# Substitutions in a minibinder against a DUF4440 domain-containing protein

The target is a DUF4440 domain-containing protein from the Telluria group.

Target sequence: MKPTLLFYLCGALPLVAQAAPCLPIPELIARDSQYEEAMRVGDPAFLEKHLADDFVWVHNLVSSIDAKADLLARARKPASIPKARTTSEVKAHVLGDTVVLRGLSSVDTWNADGKTWRTNRYQFMRTYVNSGGECRLLSVQTMKVWTSEGGKVGGG

Starting binder sequence: DVDLSADDLRAFLRLFRASRRRFSRRDLRAFARAALGPAEAAAMSDSALYAFFYEQIKAALRSGSGSASGLAESDLSPEEQEGYDEVEDLFY

In silico complex, binder last:
């Protein structure tokens, strides 16, 4: 029996032992950008589907922890809409069908004059899980990294 | 429709800034009871209270010095401005 034939037989075995990420990584990063926009404009229909039922957000300040219901309630209420929210430097950490995205969120918040803004930047960890056959956001932790000098008010 | 006074909003900002990362649930609840009364404060979750105070501050800043409930940005001390920036971080 030739060694080449054994390689072909081994190569025909299914690769079912490996769980795939709950979404392909490029698609998940695109979905995460949609989450960023949904948080900016307040899109409760997107958030209802995107967030796991047991979602938790541990904020930059220790006294504030949000559940799914808190994000949905905020999305339904009139609120000031930031000028922009964007992500950058996004990296994926994969274990089976679970993905942790880490990166930077930059938020441009309007100053009271309505003409100038300030930029705050947060490092994030976002954990995506397979929940009910969907890739859902289970947890977020953010840490404020710095304030850009682009804003006049509150810029350090 | 309950609007907090500019003085109440400034007091919140100063308290939040002075507490730094130690602003506790107890501090939030004590301030909320004083500003809203016990019944209204008890009816709101911690997250709802933070959102309420943040939206009140934003509304007051948009109204400016031309309103009795308005909060002129130029009248905020540096400490009060830093408190507002830190409250804003709760939502991102």
């Amino acid at each position: 029996m030739k060694p080449t034939l054994l390689f072909y037989l081994c190569g025909a075995l299914p690769l079912v032992a490996q769980a795939a990420p709950c979404l392909p990584i490029p698609e998940l990063i695109a979905r995460d950008s949609q989450y960023e926009e949904a948080m900016r404009v307040g899109d409760p229909a997107f958030l209802e589907k995107h967030l796991a039922d047991d979602f938790v957000w541990v904020h930059n300040l220790v006294s504030s922890i949000d559940a799914k219901a808190d994000l949905l309630a905020r999305a339904r209420k009139p609120a000031s809409i930031p000028k922009a929210r964007t992500t950058s430097e996004v990296k994926a950490h994969v274990l089976g069908d679970t993905v942790v995205l880490r990166g930077l969120s930059s938020v441009d918040t309007w100053n009271a004059d309505g003409k100038t803004w300030r930029t705050n930047r947060y490092q994030f960890m976002r954990t995506y899980v397979n929940s009910g056959g969907e890739c859902r956001l289970l947890s977020v932790q953010t840490m404020k990294v710095w304030t850009s000098e682009g804003g006049k008010v509150g810029g350090g | 429709d309950v609007d907090l006074s500019a003085d109440d909003l400034r007091a919140f900002l100063r308290l939040f800034r002075a507490s730094r990362r130690r602003f506790s649930r107890r501090d939030l609840r004590a301030f909320a009871r004083a500003a809203l009364g016990p019944a209204e404060a008890a009816a709101m979750s911690d997250s709802a209270l933070y959102a309420f105070f943040y939206e009140q501050i934003k509304a007051a800043l948009r109204s400016g010095s031309g309103s009795a409930s308005g909060l002129a940005e130029s009248d905020l001390s540096p400490e009060e401005q830093e408190g507002y920036d830190e409250v804003e971080d709760l939502f991102y």

All structures and binding outcomes here are computed predictions, and none has been tested by experiment.

1. F23T+Y50Q+K58S is expected to be a much weaker binder than the starting design. In that design, binder F23 makes a backbone hydrogen bond to target S63, Y50 grazes target S63 and S64, and K58 rests on target S80. The variant has no reliable pose, so the loss cannot be traced to any one of these smaller side chains.

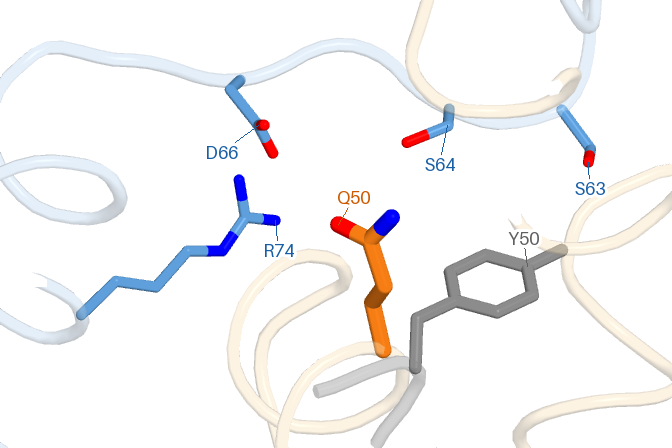
Y50Q overlaid on the starting pose near target S63, S64, D66 and R74, with the old side chain gray, the new one orange and target residues blue. Throughout, dashed lines are the polar contacts of just the one model drawn; the text goes by what most predictions agree on, which may be fewer bonds.

2. With Y50V+E73Q+D89N, predicted affinity is far lower, and the binder cannot be placed with confidence. Binder D89 normally forms a salt bridge with target K144 and a hydrogen bond to target Y122. Asparagine keeps the shape but lacks the charge, a plausible cause. The Y50 ring is also gone, while E73 only brushes target A112 to begin with.

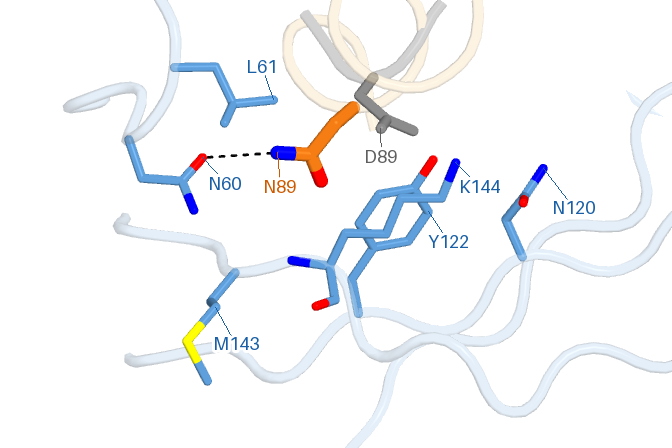
D89N beside target N120, Y122 and K144.

3. A51D+K58I+F91M is predicted to bind much better and becomes the parent sequence. On helix 4, alanine at 51 hardly reaches target R74, whereas aspartate forms a salt bridge with it. M91 gives up the packing of F91 against that arginine, perhaps freeing it to pair, and I58 only skims target A79. Elsewhere, binder S47 loses its hydrogen bond to R74, while Y54, E55 and E86 gain contacts with target A79, K77 and L61, respectively.

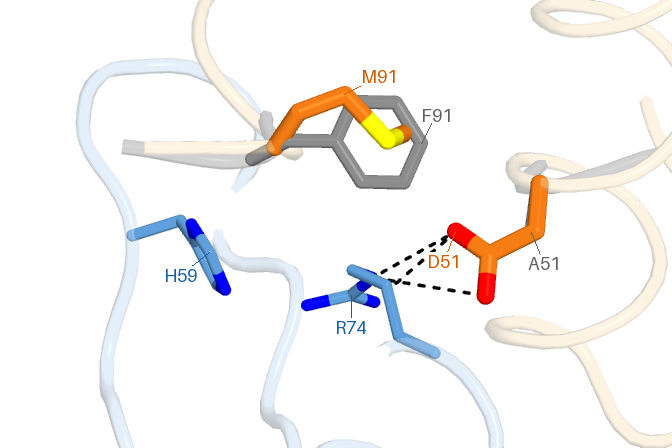
F91M and A51D with target H59 and R74.

4. The modelled interaction gets much weaker with Y50A+R62I+E88Q, and no dependable pose emerges. Binder E88, on helix 5, packs against target T109, pairs with target R118 and hydrogen-bonds to target N120. Glutamine cannot keep the charge pair, which may explain the result, although two large binder side chains with light contacts, Y50 and R62, also shrink.

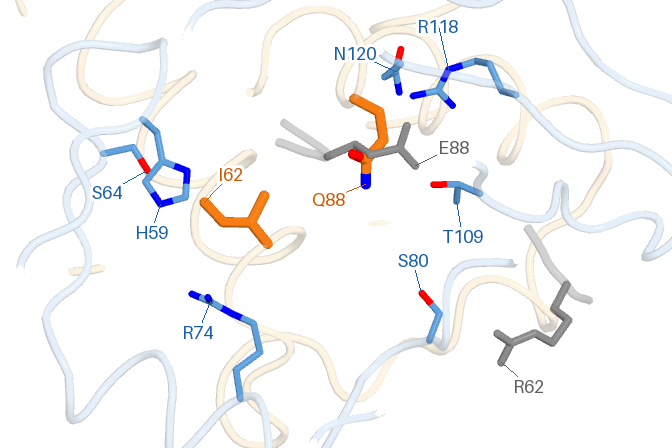
E88Q and R62I with target S80, T109, R118 and N120.

5. I58M+R62T+Y84D is expected to be a far weaker binder. Its pose is uncertain. In the parent sequence, I58 and R62 sit at the interface's edge near target A79, and Y84 hydrogen-bonds to target R118. Aspartate could suit an arginine in principle, but it may be too short here.

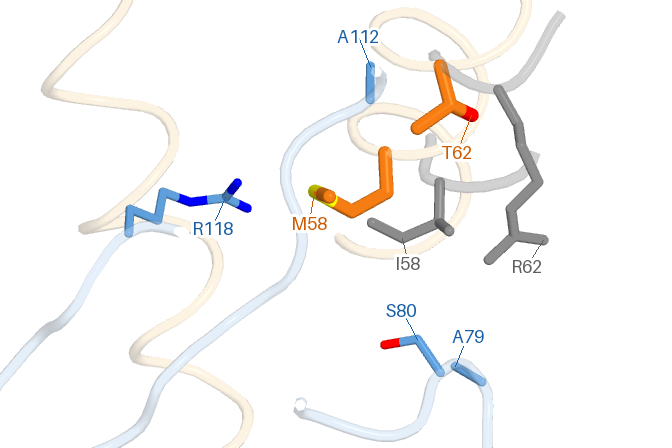
R62T and I58M near target A79, S80, A112 and R118.

6. For R62Y+E88R+D89E, predicted affinity is much lower, with no trustworthy placement. Arginine at binder position 88 would face target R118, turning attraction into likely repulsion. Glutamate at 89 keeps its charge but may overshoot target Y122 and K144. The share due to R62Y is unknown.

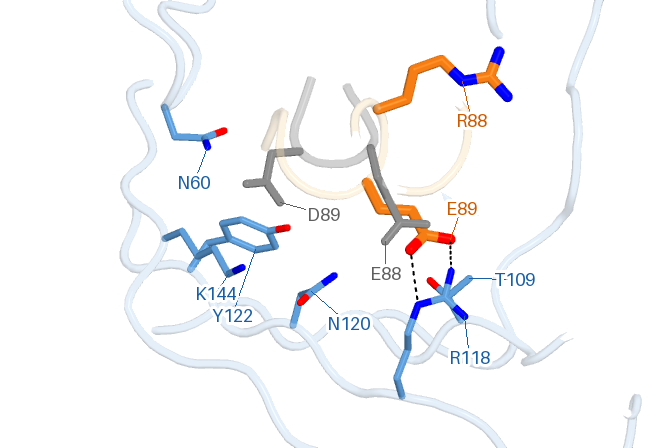
D89E and E88R with target R118, N120, Y122 and K144.

7. E55D+L61N+E88D is predicted to bind far worse and yields no convincing pose. Binder E55 and E88 form salt bridges with target K77 and R118, and shortening each by a carbon may strain those pairs. Binder L61 scarcely meets target A112, so making it polar might matter more to the binder's own fold.

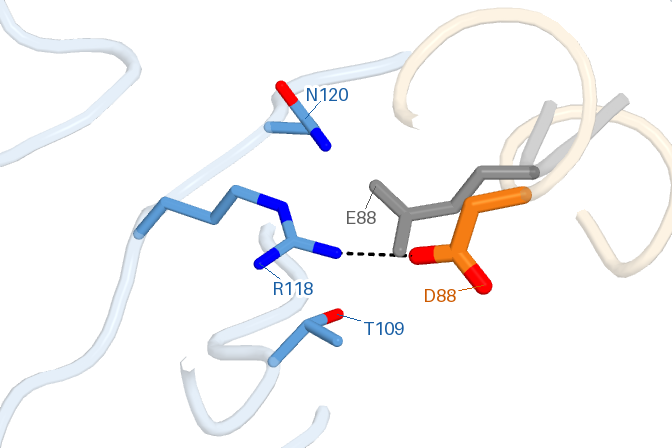
E88D beside target T109, R118 and N120.

8. With F23G+I58G+Y92F, the modelled interaction gets stronger, and this variant becomes the parent sequence. Binder positions 23 and 58 have little or no contact to lose by now. Terminal F92 keeps the tyrosine's packing on target P82, V107 and Y122 and its backbone hydrogen bond to target R85, though it no longer packs against R85. This largely nonpolar site may prefer a ring without a hydroxyl. Binder R62 settles against target A112, while the E55 salt bridge and a backbone hydrogen bond from binder L90 to target H59 disappear.

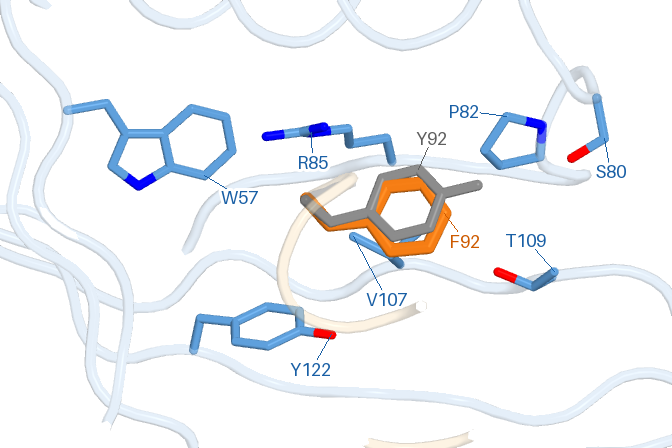
Y92F among target P82, R85, V107 and Y122.

9. Predicted affinity is far lower for R62L+E88D+D89L, whose position on the target is unresolved. Leucine at binder position 89 can neither pair with target K144 nor hydrogen-bond through its side chain to target Y122. Its neighbor at 88 is shortened too, and the arginine lying against target A112 is replaced, so several causes are possible.

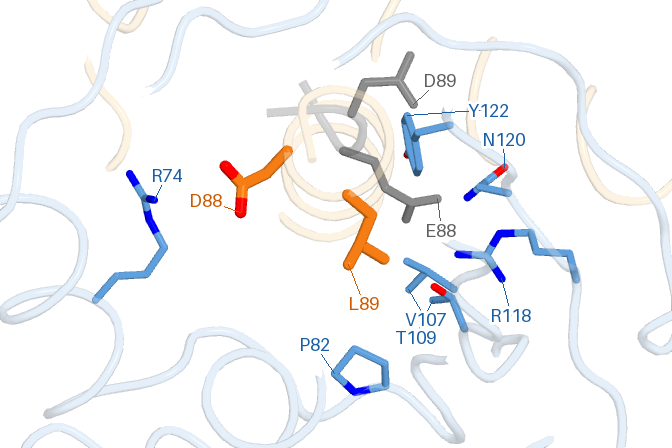
D89L and E88D near target R118, N120 and Y122.

10. R20V+S24D+E55A is expected to be a stronger binder and is carried forward as the parent sequence. On helix 1, R20 only brushes the target's N60–V62 loop, whereas V20 packs against target L61 and S63. A compact nonpolar side chain probably suits that leucine better. Binder R25 also gains a hydrogen bond to the S63 backbone. Position 24 stays off the interface, and A55 keeps the contact E55 had with target A79.

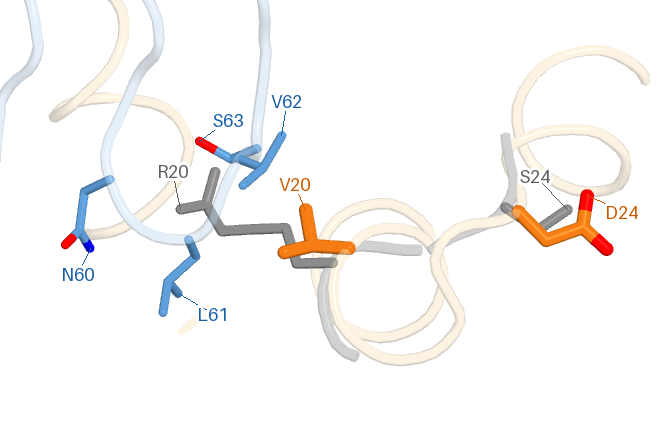
R20V and S24D beside target N60, L61, V62 and S63.

11. S45P+E88D+F92L is predicted to bind much worse. Proline removes the hydrogen bond from binder S45 to target D70. D88 still pairs with target R118 but loses the hydrogen bond to target N120, suggesting that glutamate's length matters. L92 touches target V107, N120 and Y122 but no longer covers P82. Binder M91 gains packing on target R74, while L90 leaves target S64.

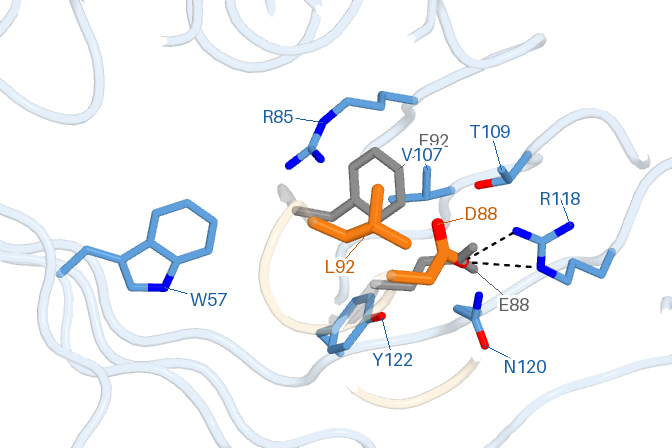
F92L and E88D with target R85, V107, R118, N120 and Y122.

12. With E40R+Y50F+G58I, predicted affinity is about the same, and the parent sequence is kept. Binder position 40 stays clear of the target with either charge. F50 touches target S64 more lightly than tyrosine does, and I58 just reaches target A79 and S80. The Y50 hydroxyl appears dispensable, unless the substitutions offset each other.

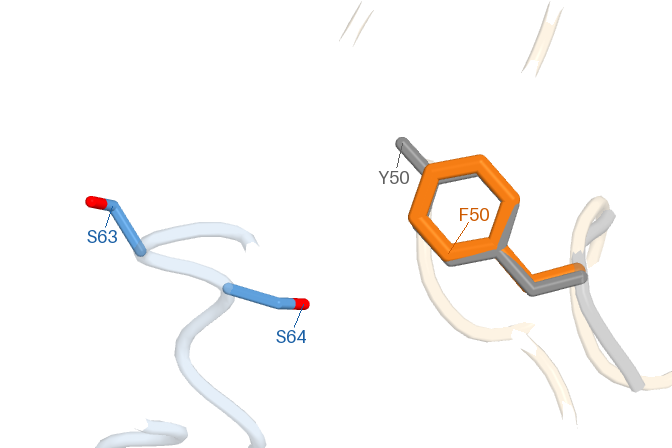
Y50F beside target S63 and S64.

13. The modelled interaction gets weaker with Y50L+D51E+Y84Q. Binder E51 preserves the salt bridge to target R74, but L50 loosens the contact with target S64, and Q84 loses the tyrosine's faint contact with target R118. Binder F16 and R25 gain contacts with target V62. Since F50 also loosens that S64 contact without a net cost, the contacts explain little, and the missing rings may matter for the binder's shape.

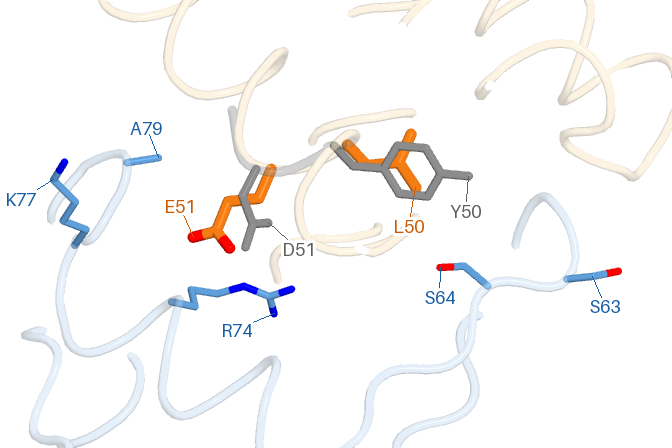
D51E and Y50L near target S63, S64 and R74.

14. R62Y+L90Y+F92Q is expected to be a much weaker binder, with no well-defined pose. Binder L90 fits against target H59, S63 and S64, where tyrosine may be too bulky. Glutamine at 92 puts a polar group where a ring covers target P82, V107 and Y122. Binder R62 has little direct contact to lose.

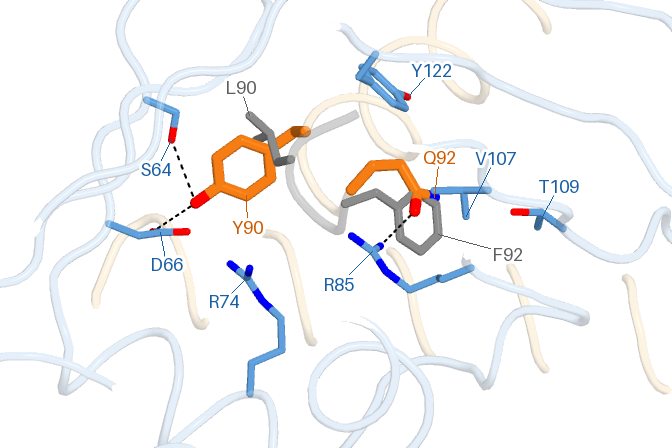
F92Q and L90Y with target S64, R85, V107 and Y122.

15. D51A+A55E+F92Y, which restores three starting residues, is predicted to bind far worse. Binder A51 loses the salt bridge to target R74, the likeliest cause. Y92 keeps the ring packing but loses the backbone hydrogen bond to target R85, and binder Y54 leaves target A79. New hydrogen bonds from binder E55 and R62 to target S80 do not make up the difference.

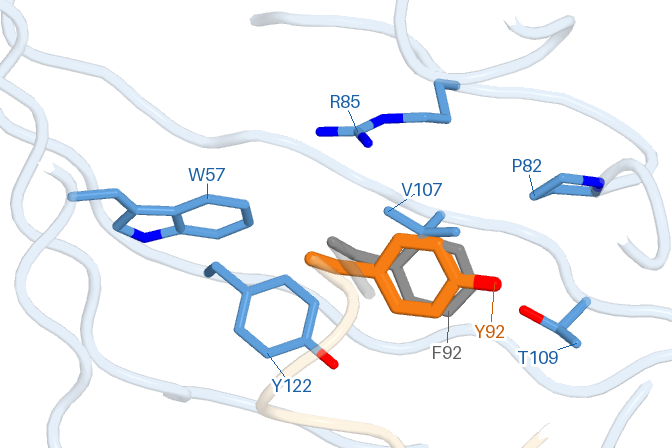
F92Y among target P82, R85, V107 and Y122.

16. Predicted affinity is much lower with Y54F+L61K+L90M. Binder F54 still lies against target A79, though A55 no longer does, and binder K61 has no lasting target contact. M90 makes a backbone hydrogen bond to target H59 but packs only on target S64. Flexible methionine may fit this loop less well than leucine, and lysine at 61 may disturb the binder's fold.

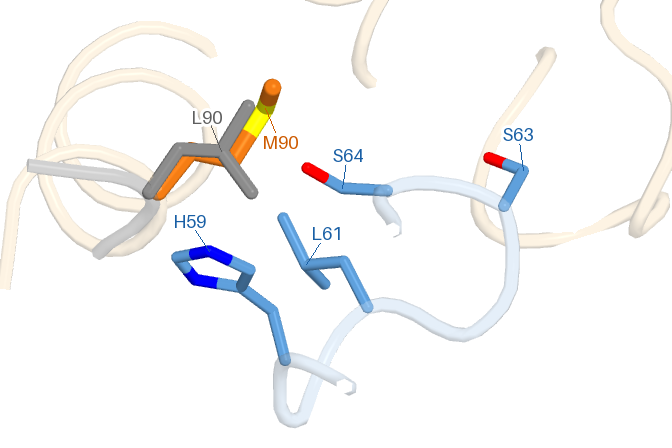
L90M beside target H59, L61, S63 and S64.

17. With R25W+R62E+L90I, the modelled interaction gets far weaker. Binder W25 packs against target S63 but loses the arginine's hydrogen bond to its backbone. E62 grazes target A112 as R62 does. I90 packs on target H59, L61 and S64 instead of H59, S63 and S64, and adds a backbone hydrogen bond to H59. These modest shifts do not readily explain so large a loss.

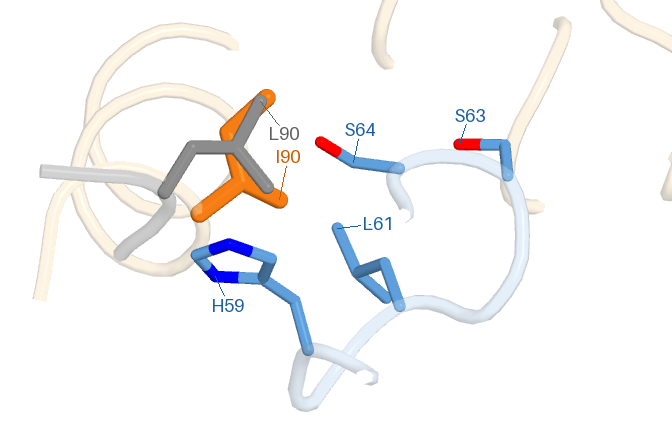
L90I beside target H59, L61, S63 and S64.

18. V20K+L61Y+R62E is predicted to bind worse. Binder K20 still touches target L61 but replaces valine's packing on target S63 with a hydrogen bond. The result fits a preference for a small nonpolar residue there, without isolating it. Binder Y61 remains marginal at target A112, and E62 loses contact altogether.

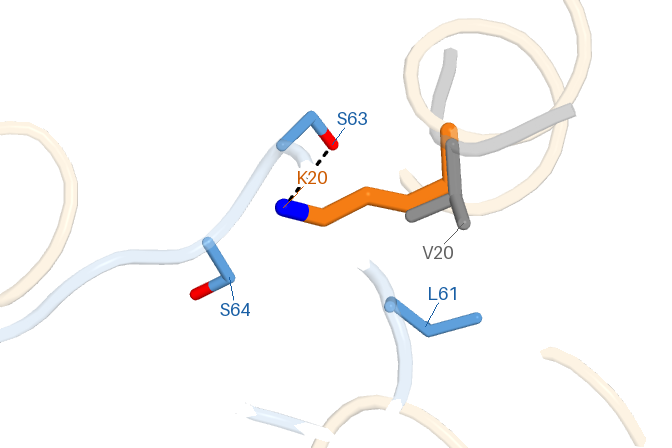
V20K beside target L61, S63 and S64.

The best design overall is variant 10, which is predicted to bind much better than the start and has a confidently modelled interface. Relative to the start, it carries R20V+F23G+S24D+A51D+E55A+K58G+F91M+Y92F.

Final binder sequence: DVDLSADDLRAFLRLFRASVRRGDRRDLRAFARAALGPAEAAAMSDSALYDFFYAQIGAALRSGSGSASGLAESDLSPEEQEGYDEVEDLMF

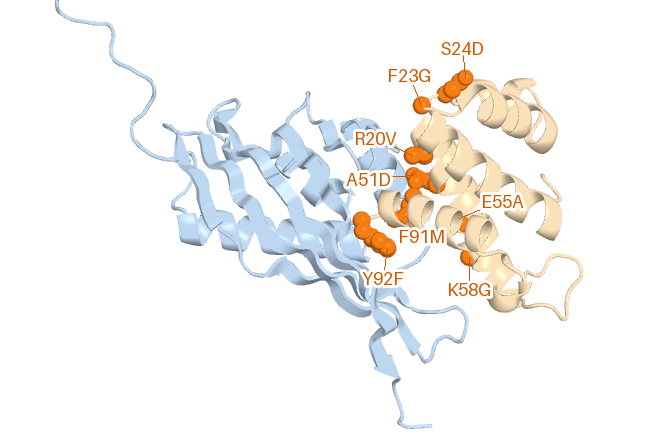
The final complex, with the target pale blue, the binder pale orange and side chains that differ from the start as orange spheres.

Because every variant combines substitutions, preferences at single positions are inferences. The predictions favor acidic binder residues facing the target's basic ones: an acid at 51 for R74, glutamate at 88 for R118 and N120, and aspartate at 89 for K144 and Y122. They also favor phenylalanine at 92 over target P82, V107 and Y122. Along the target's H59–S64 loop, they favor leucine at 90, a compact nonpolar residue at 20, an aromatic ring at 50 and arginine at 25 for the backbone of S63. Binder S45 and S47 supply hydrogen bonds to target D70, S64 and D66, while Y54 and A55 cover target A79.

The predictions argue against neutralizing those acids, reversing the charge at 88, changing side-chain length at 88 or 89, and replacing L90 or the ring at 92. Binder L61, R62 and Y84 also merit caution: their final target contacts are slight, yet every variant that replaces one is predicted to bind worse.